User: The target is a HlyU family transcriptional regulator from an unclassified Neptuniibacter: MSLIKKISEFFTANKTEPESTSSFIEVEYNGYIIKPMPISEDAGYRVNGLIEKGEQSHRFIRADVLMEETQCADEMVRKAKCMIDQQGDTIFR

The starting design is a 65-residue minibinder: DKIILKKIIKILYYIQDKIEDAYYDIKDALEEAGDKELIKILKYIIKILDYIHYNIDYIIDKLLA

Predicted starting complex, target first:
Amino acid sequence: MSLIKKISEFFTANKTEPESTSSFIEVEYNGYIIKPMPISEDAGYRVNGLIEKGEQSHRFIRADVLMEETQCADEMVRKAKCMIDQQGDTIFR
Amino acid sequence: DKIILKKIIKILYYIQDKIEDAYYDIKDALEEAGDKELIKILKYIIKILDYIHYNIDYIIDKLLA
């Protein structure tokens, strides 16, 4: 009986992470990749994610906290598209 | 007028970027802080940044609507 087997059983039991709804689809927009990454907080989910283009990236966080995780991810995408429309590549400065 | 509006929106996004940077810097400082009074001050500063950030974001949304 090995400790490795006991640890593996523990990780297998934890393999069922929170619902698959916590895995959000990346959105391609005008050559940018928008990756929603809601942050769980006491009052809900904070709008958060990453915007990438090639090897460049911009960390995107807002003060908005929404009750629904999927709604939060959608709001991140909406705001990211607005910023891309207005700023373009200057978001990577 | 349209040119002025675009410059205002650009300035607001610039301020938003600086608030994002400050937010992450203070979060990093909170992870390293051991002094209880310092922790309280840093948490209070984050609340102020969130308030400012929310209002700037609201203004941007109104200007883009």

Where do they meet?

Advisor: Two binder helices lie across the target's strand H58 to I61, the loop after it and a nearby helix. From helix 1, E20, Y23 and Y24 gather around target I61, while Y13 rests on the target helix. From helix 2, D50 pairs with target R46, and D57 with target R62 and K79. All structures and effects on binding here are computed estimates, untested by experiment.

User: Does the variant with D to Q at position 17 and D to N at position 50 weaken or strengthen association?

Advisor: It is predicted to do neither. The neutral amides give up salt bridges to target R93 and R46, while Q17 settles against target H58 and binder H53 gains a hydrogen bond to the target's I61 backbone. Gains may offset losses. The starting sequence remains the working design.

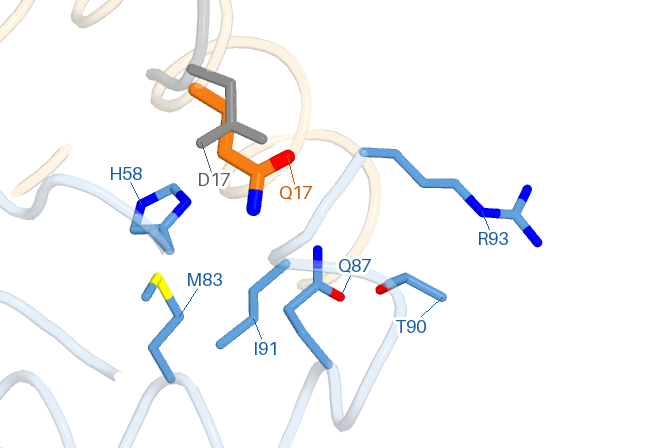
D to Q at position 17 near target H58 and R93, with the old side chain gray, the new one orange and target residues blue. Throughout, dashed lines are the polar contacts of just the one model drawn; the description keeps to bonds found in a majority of the models.

User: Does D to E at position 50 hurt or help binding?

Advisor: It hurts, in the prediction. D50 forms a salt bridge with target R46, whereas the variant cannot be placed reliably. The charge is unchanged, so the extra length may be a poor fit. D50 stays.

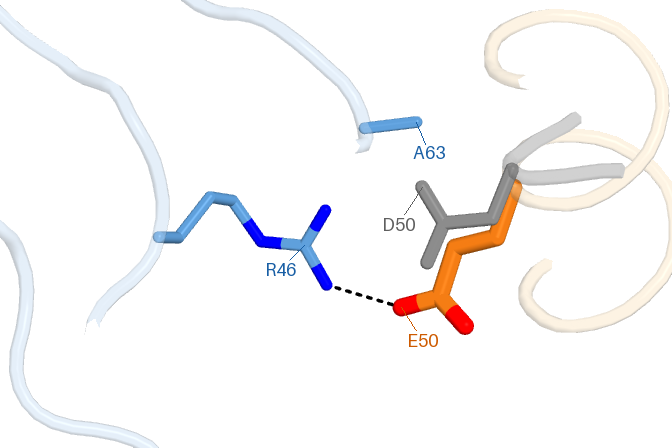
D to E at position 50, beside target R46 and A63.

User: After E to S at position 20, does the binder bind more or less avidly?

Advisor: Apparently neither; predicted binding looks unchanged. Serine keeps the hydrogen bond to the target's I61 backbone but loses the packing there, and both this position and binder D57 lose salt bridges to target R62. The backbone bond may be the more important contact. E20 stays.

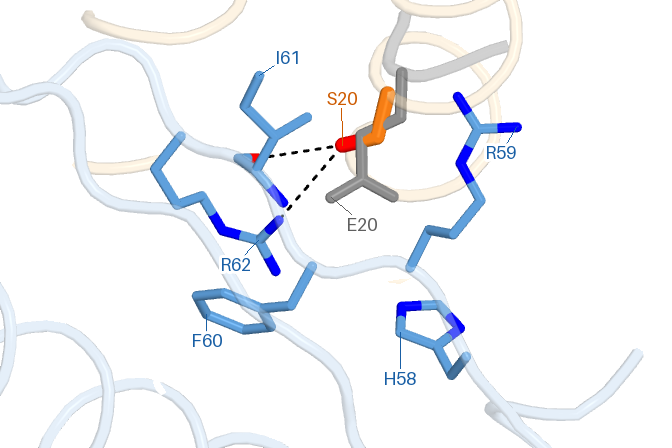
E to S at position 20, beside target I61 and R62.

User: Does D to E at position 57 weaken or strengthen association?

Advisor: It strengthens it in the model. Both acids pair with target R62 and K79, close to the like-charged D64. Elsewhere, binder Y24 gains a hydrogen bond to the target's F60 backbone and D50 meets target A63, while Y13 and H53 lose packing on target M83 and A63, respectively. The longer side chain may let the binder settle differently. E57 joins the working design.

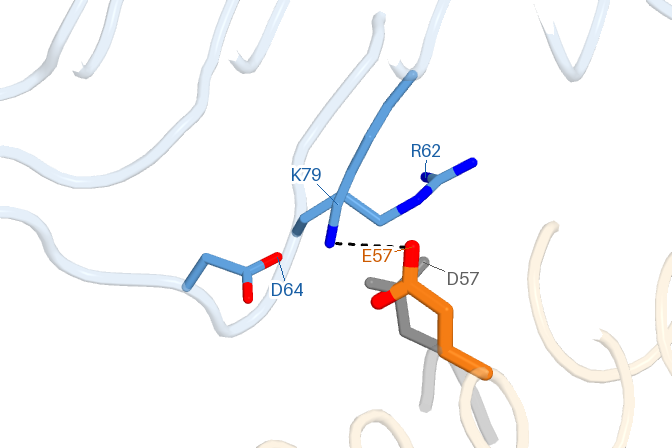
D to E at position 57, among target R62, D64 and K79.

User: Do Y to F at position 24 and E to I at position 57 together hurt or help?

Advisor: They hurt predicted binding badly, leaving no dependable bound arrangement. Y24 hydrogen-bonds to target N48 and the F60 backbone, and phenylalanine lacks its hydroxyl. Isoleucine cannot replace E57's salt bridges. Either loss could be responsible, and neither swap is kept.

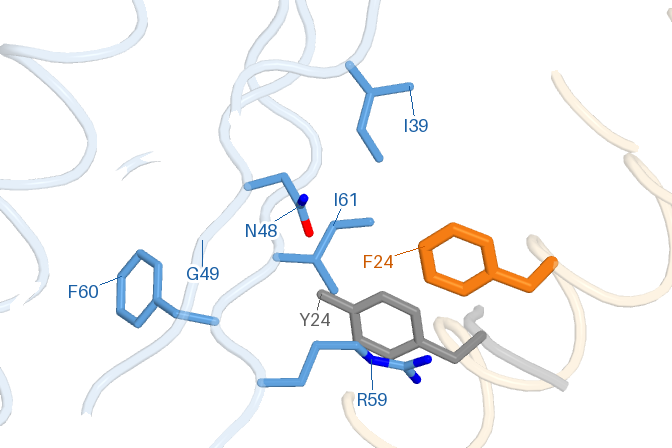
Y to F at position 24, near target N48, R59, F60 and I61.

User: After Q to E at position 16 and E to D at position 20, is binding more or less avid?

Advisor: Far less avid, the prediction suggests, and the binder's placement becomes uncertain. Q16 hydrogen-bonds to target R62, while E20 reaches target H58, R62 and the I61 backbone. A shorter acid might fall short, but the paired swaps cannot be judged separately. Both are dropped.

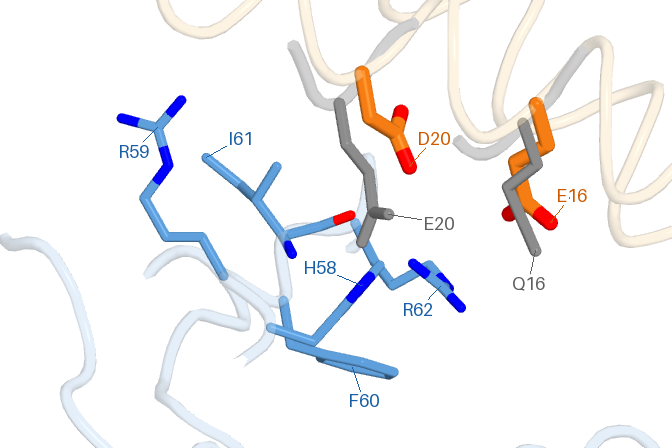
Q to E at position 16 and E to D at position 20, laid onto the earlier design's pose beside target H58 to R62.

User: Do D to E at position 17 and H to N at position 53 weaken or strengthen association?

Advisor: Together they strengthen the modeled association. In the working design D17 only grazes target H58, whereas E17 lies against it and pairs with target R93. On helix 2, N53 makes lighter contact with target R62 than histidine does. Binder Y13 regains target M83, and Y14 meets target R93. Both swaps carry forward, with their separate contributions unknown.

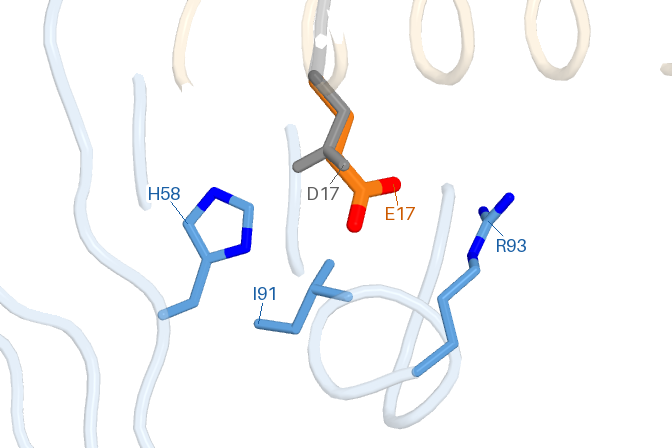
D to E at position 17, near target H58, I91 and R93.

User: Say whether E to Y at position 17 hurts or helps.

Advisor: It is predicted to help. Tyrosine spreads over target H58, I91 and R93, with a backbone hydrogen bond to R93. Binder D21 takes over the salt bridge to that arginine, though Y14 loses contact with it. The ring seems to cover more surface while a neighbor supplies the charge. Y17 enters the working design.

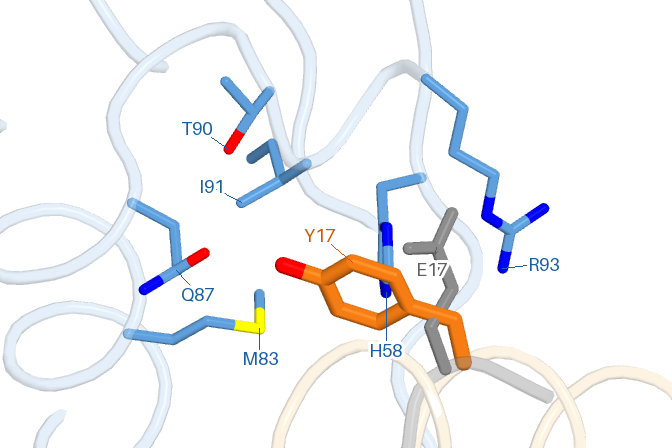
E to Y at position 17, among target H58, M83, I91 and R93.

User: After E to Q at position 20, does the binder hold on more or less avidly?

Advisor: Much less avidly, by prediction, with no convincing placement. E20 pairs with target R62 and hydrogen-bonds to H58 and the I61 backbone. Glutamine removes the charge and turns an acceptor oxygen into a donor group. Since serine is tolerated in the starting design, a mismatched amide may matter more than charge loss alone. E20 stays.

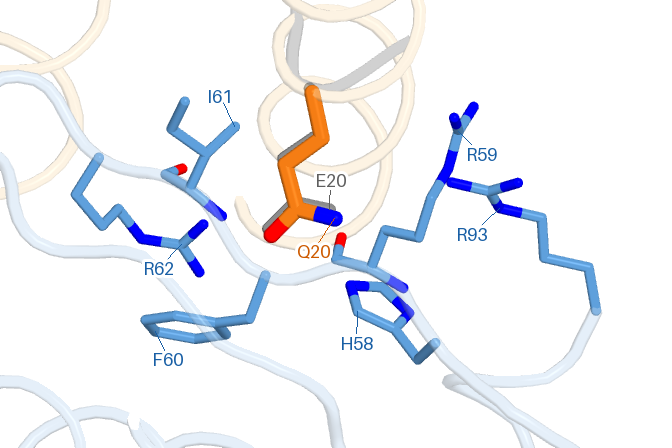
E to Q at position 20, laid onto the earlier design's pose near target H58, I61 and R62.

User: Does Y to N at position 23 weaken or strengthen association?

Advisor: It weakens the computed association sharply, and no reliable complex emerges. The Y23 ring lies against target I61, a hydrophobic side chain that small, polar asparagine probably cannot cover. Y23 stays.

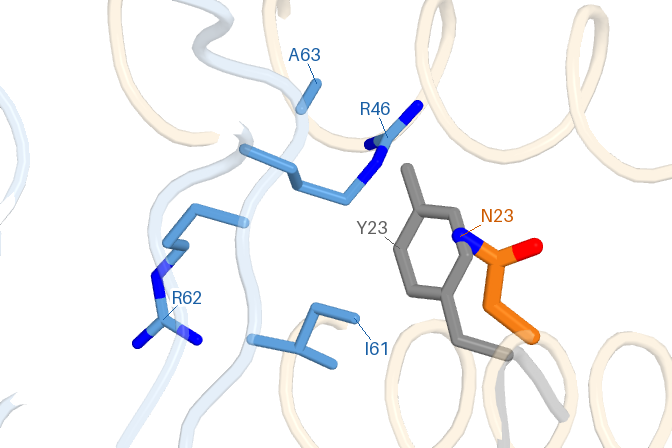
Y to N at position 23, laid onto the earlier design's pose near target R46 and I61.

User: Does Y to R at position 17 hurt or help?

Advisor: It hurts greatly in the model. Arginine keeps contact with target H58 and hydrogen-bonds to the T90 backbone, but leaves I91 and R93. Binder D21 loses its salt bridge, and Y13 and E20 lose packing on target M83 and H58, respectively. In this setting the cost may come from those combined losses. Y17 stays.

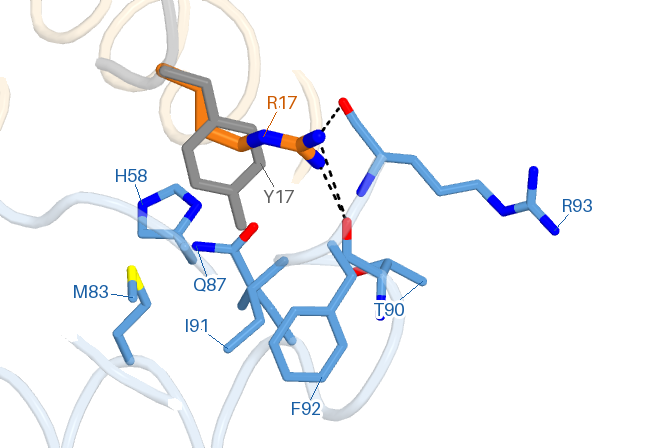
Y to R at position 17, near target H58, T90, I91 and R93.

User: After Q to L at position 16, is binding more or less avid?

Advisor: More avid, it seems from the prediction. Leucine gives up glutamine's hydrogen bond and packing with target R62 and only brushes it, so its own contacts do not explain the gain. The benefit may be indirect, as binder N53 now nestles against target R62 and A63 and hydrogen-bonds to the A63 backbone. L16 joins the working design.

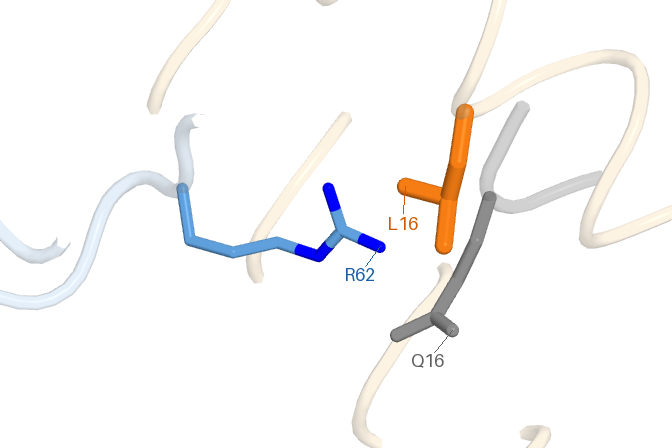
Q to L at position 16, beside target R62.

User: Does K to L at position 10 weaken or strengthen association?

Advisor: It is expected to weaken it. Either side chain on helix 1 merely skims target Q87, so the contacts offer no explanation. K10 stays.

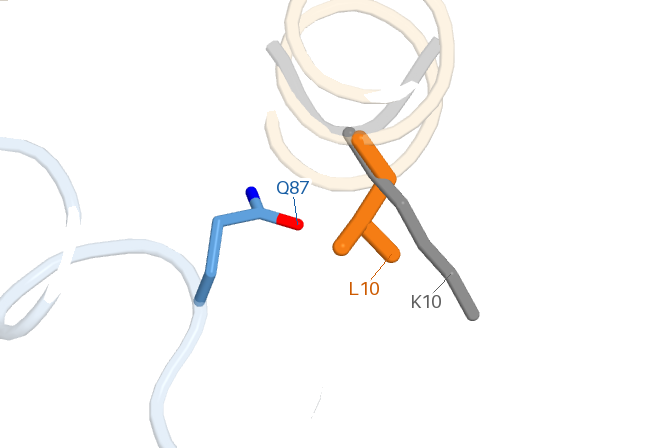
K to L at position 10, beside target Q87.

User: With L16 now in place, does Y to R at position 17 hurt or help?

Advisor: Neither, by prediction. Tyrosine here touches target H58, M83, I91 and R93. Arginine keeps H58 and I91 and adds a hydrogen bond to target Q87, which may compensate for the rest. The same swap can thus fare very differently after a neighbor changes. Y17 is retained.

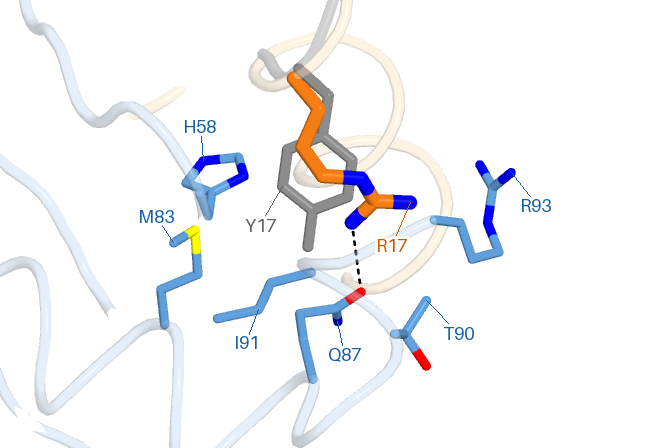
Y to R at position 17, near target H58, Q87 and I91.

User: After Y to F at position 13, does the binder bind more or less avidly?

Advisor: Apparently neither; modeled binding is about the same. Both rings rest on M83, Q86 and Q87 of the target helix, suggesting that the hydroxyl adds little. The working design keeps Y13.

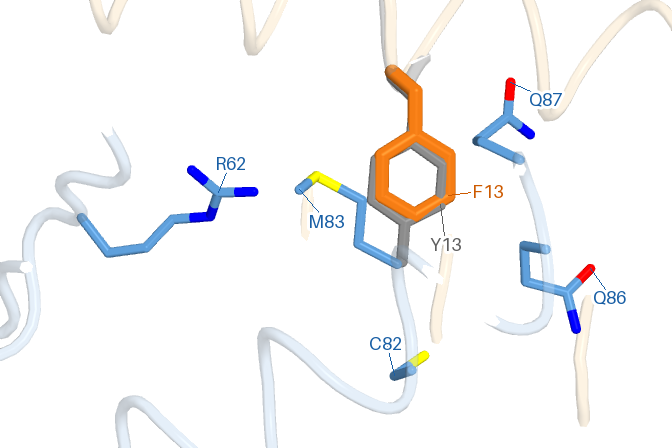
Y to F at position 13, against target M83, Q86 and Q87.

User: Does E to Y at position 57 weaken or strengthen association?

Advisor: It weakens predicted association severely, leaving the binder without a trustworthy position. E57 pairs with target R62 and K79, and a bulky neutral ring probably suits that charged site poorly. E57 stays.

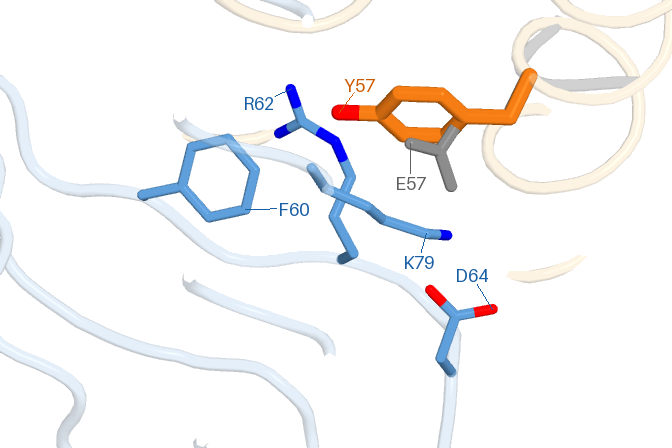
E to Y at position 57, laid onto the earlier design's pose near target R62, D64 and K79.

User: Say whether E to D at position 20, on its own, hurts or helps.

Advisor: It hurts a great deal in the prediction. Aspartate keeps the salt bridge to target R62 and the hydrogen bond to H58, but misses the I61 backbone. Binder Y24 also loses its bond to the target's F60 backbone, and Y17 and L64 lose some packing. New contacts from binder K10 to target Q87 and L16 to target R62 do not make up for this. Charge without the reach appears insufficient, and E20 stays.

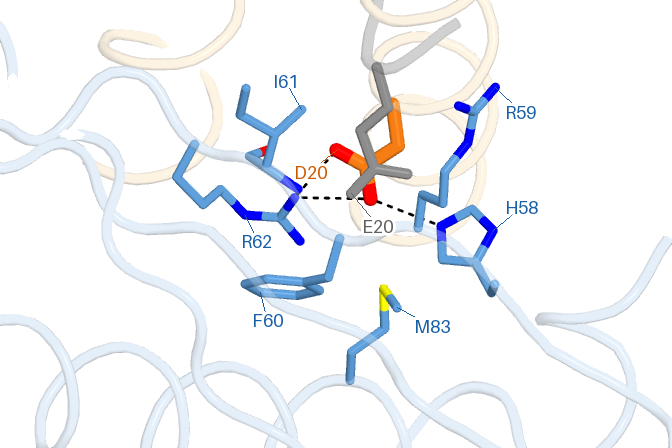
E to D at position 20, beside target H58, I61 and R62.

User: After Y to M at position 17, is binding more or less avid?

Advisor: Neither, it seems; computed binding holds steady. Methionine covers target H58, M83, I91 and R93 as tyrosine does, so a long hydrophobic side chain can apparently stand in for the ring. Y17 stays.

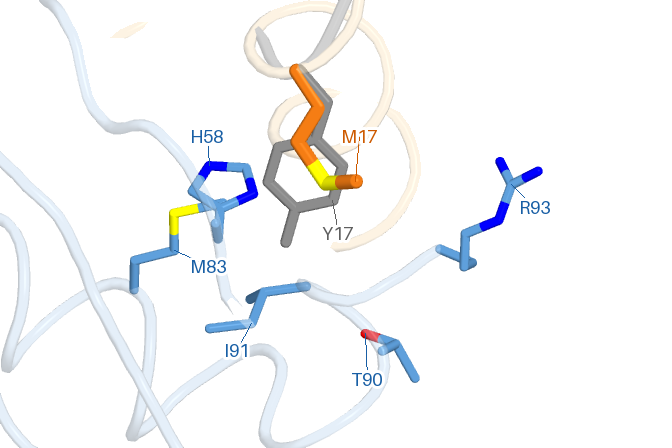
Y to M at position 17, with the old binder laid onto the new pose near target H58, M83, I91 and R93.

User: Which design comes out best overall?

Advisor: The predictions favor this one: DKIILKKIIKILYYILYKIEDAYYDIKDALEEAGDKELIKILKYIIKILDYINYNIEYIIDKLLA

It carries Q to L at position 16, D to Y at position 17, H to N at position 53 and D to E at position 57. Its predicted binding is far better than the starting design's, and its interface is modeled with confidence.

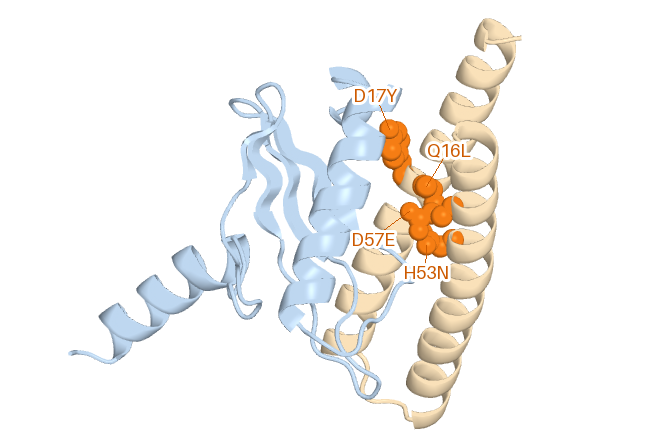
The whole final complex, with the target pale blue, the binder pale orange and side chains that differ from the start as orange spheres.

User: What does this target want from a binder?

Advisor: The predictions favor a grip centered on target I61, with binder E20 hydrogen-bonding to its backbone, the Y23 and Y24 rings against it, and Y24 also bonding to target N48 and the F60 backbone. Nearby, they favor a ring at binder position 13 and a large packing side chain, tyrosine or methionine, at 17, with D21 pairing with target R93. Leucine is preferred to glutamine at 16, perhaps indirectly.

On helix 2, they favor glutamate at 57 for target R62 and K79 and aspartate over glutamate at 50 for target R46. Binder N53 reaches the target's A63 backbone, though its benefit is never isolated.

They argue against aspartate or glutamine at 20, asparagine at 23, tyrosine at 57 and leucine at 10, while arginine at 17 depends on its surroundings. Acids suit this arginine-rich site in the models, but their length has to match each position.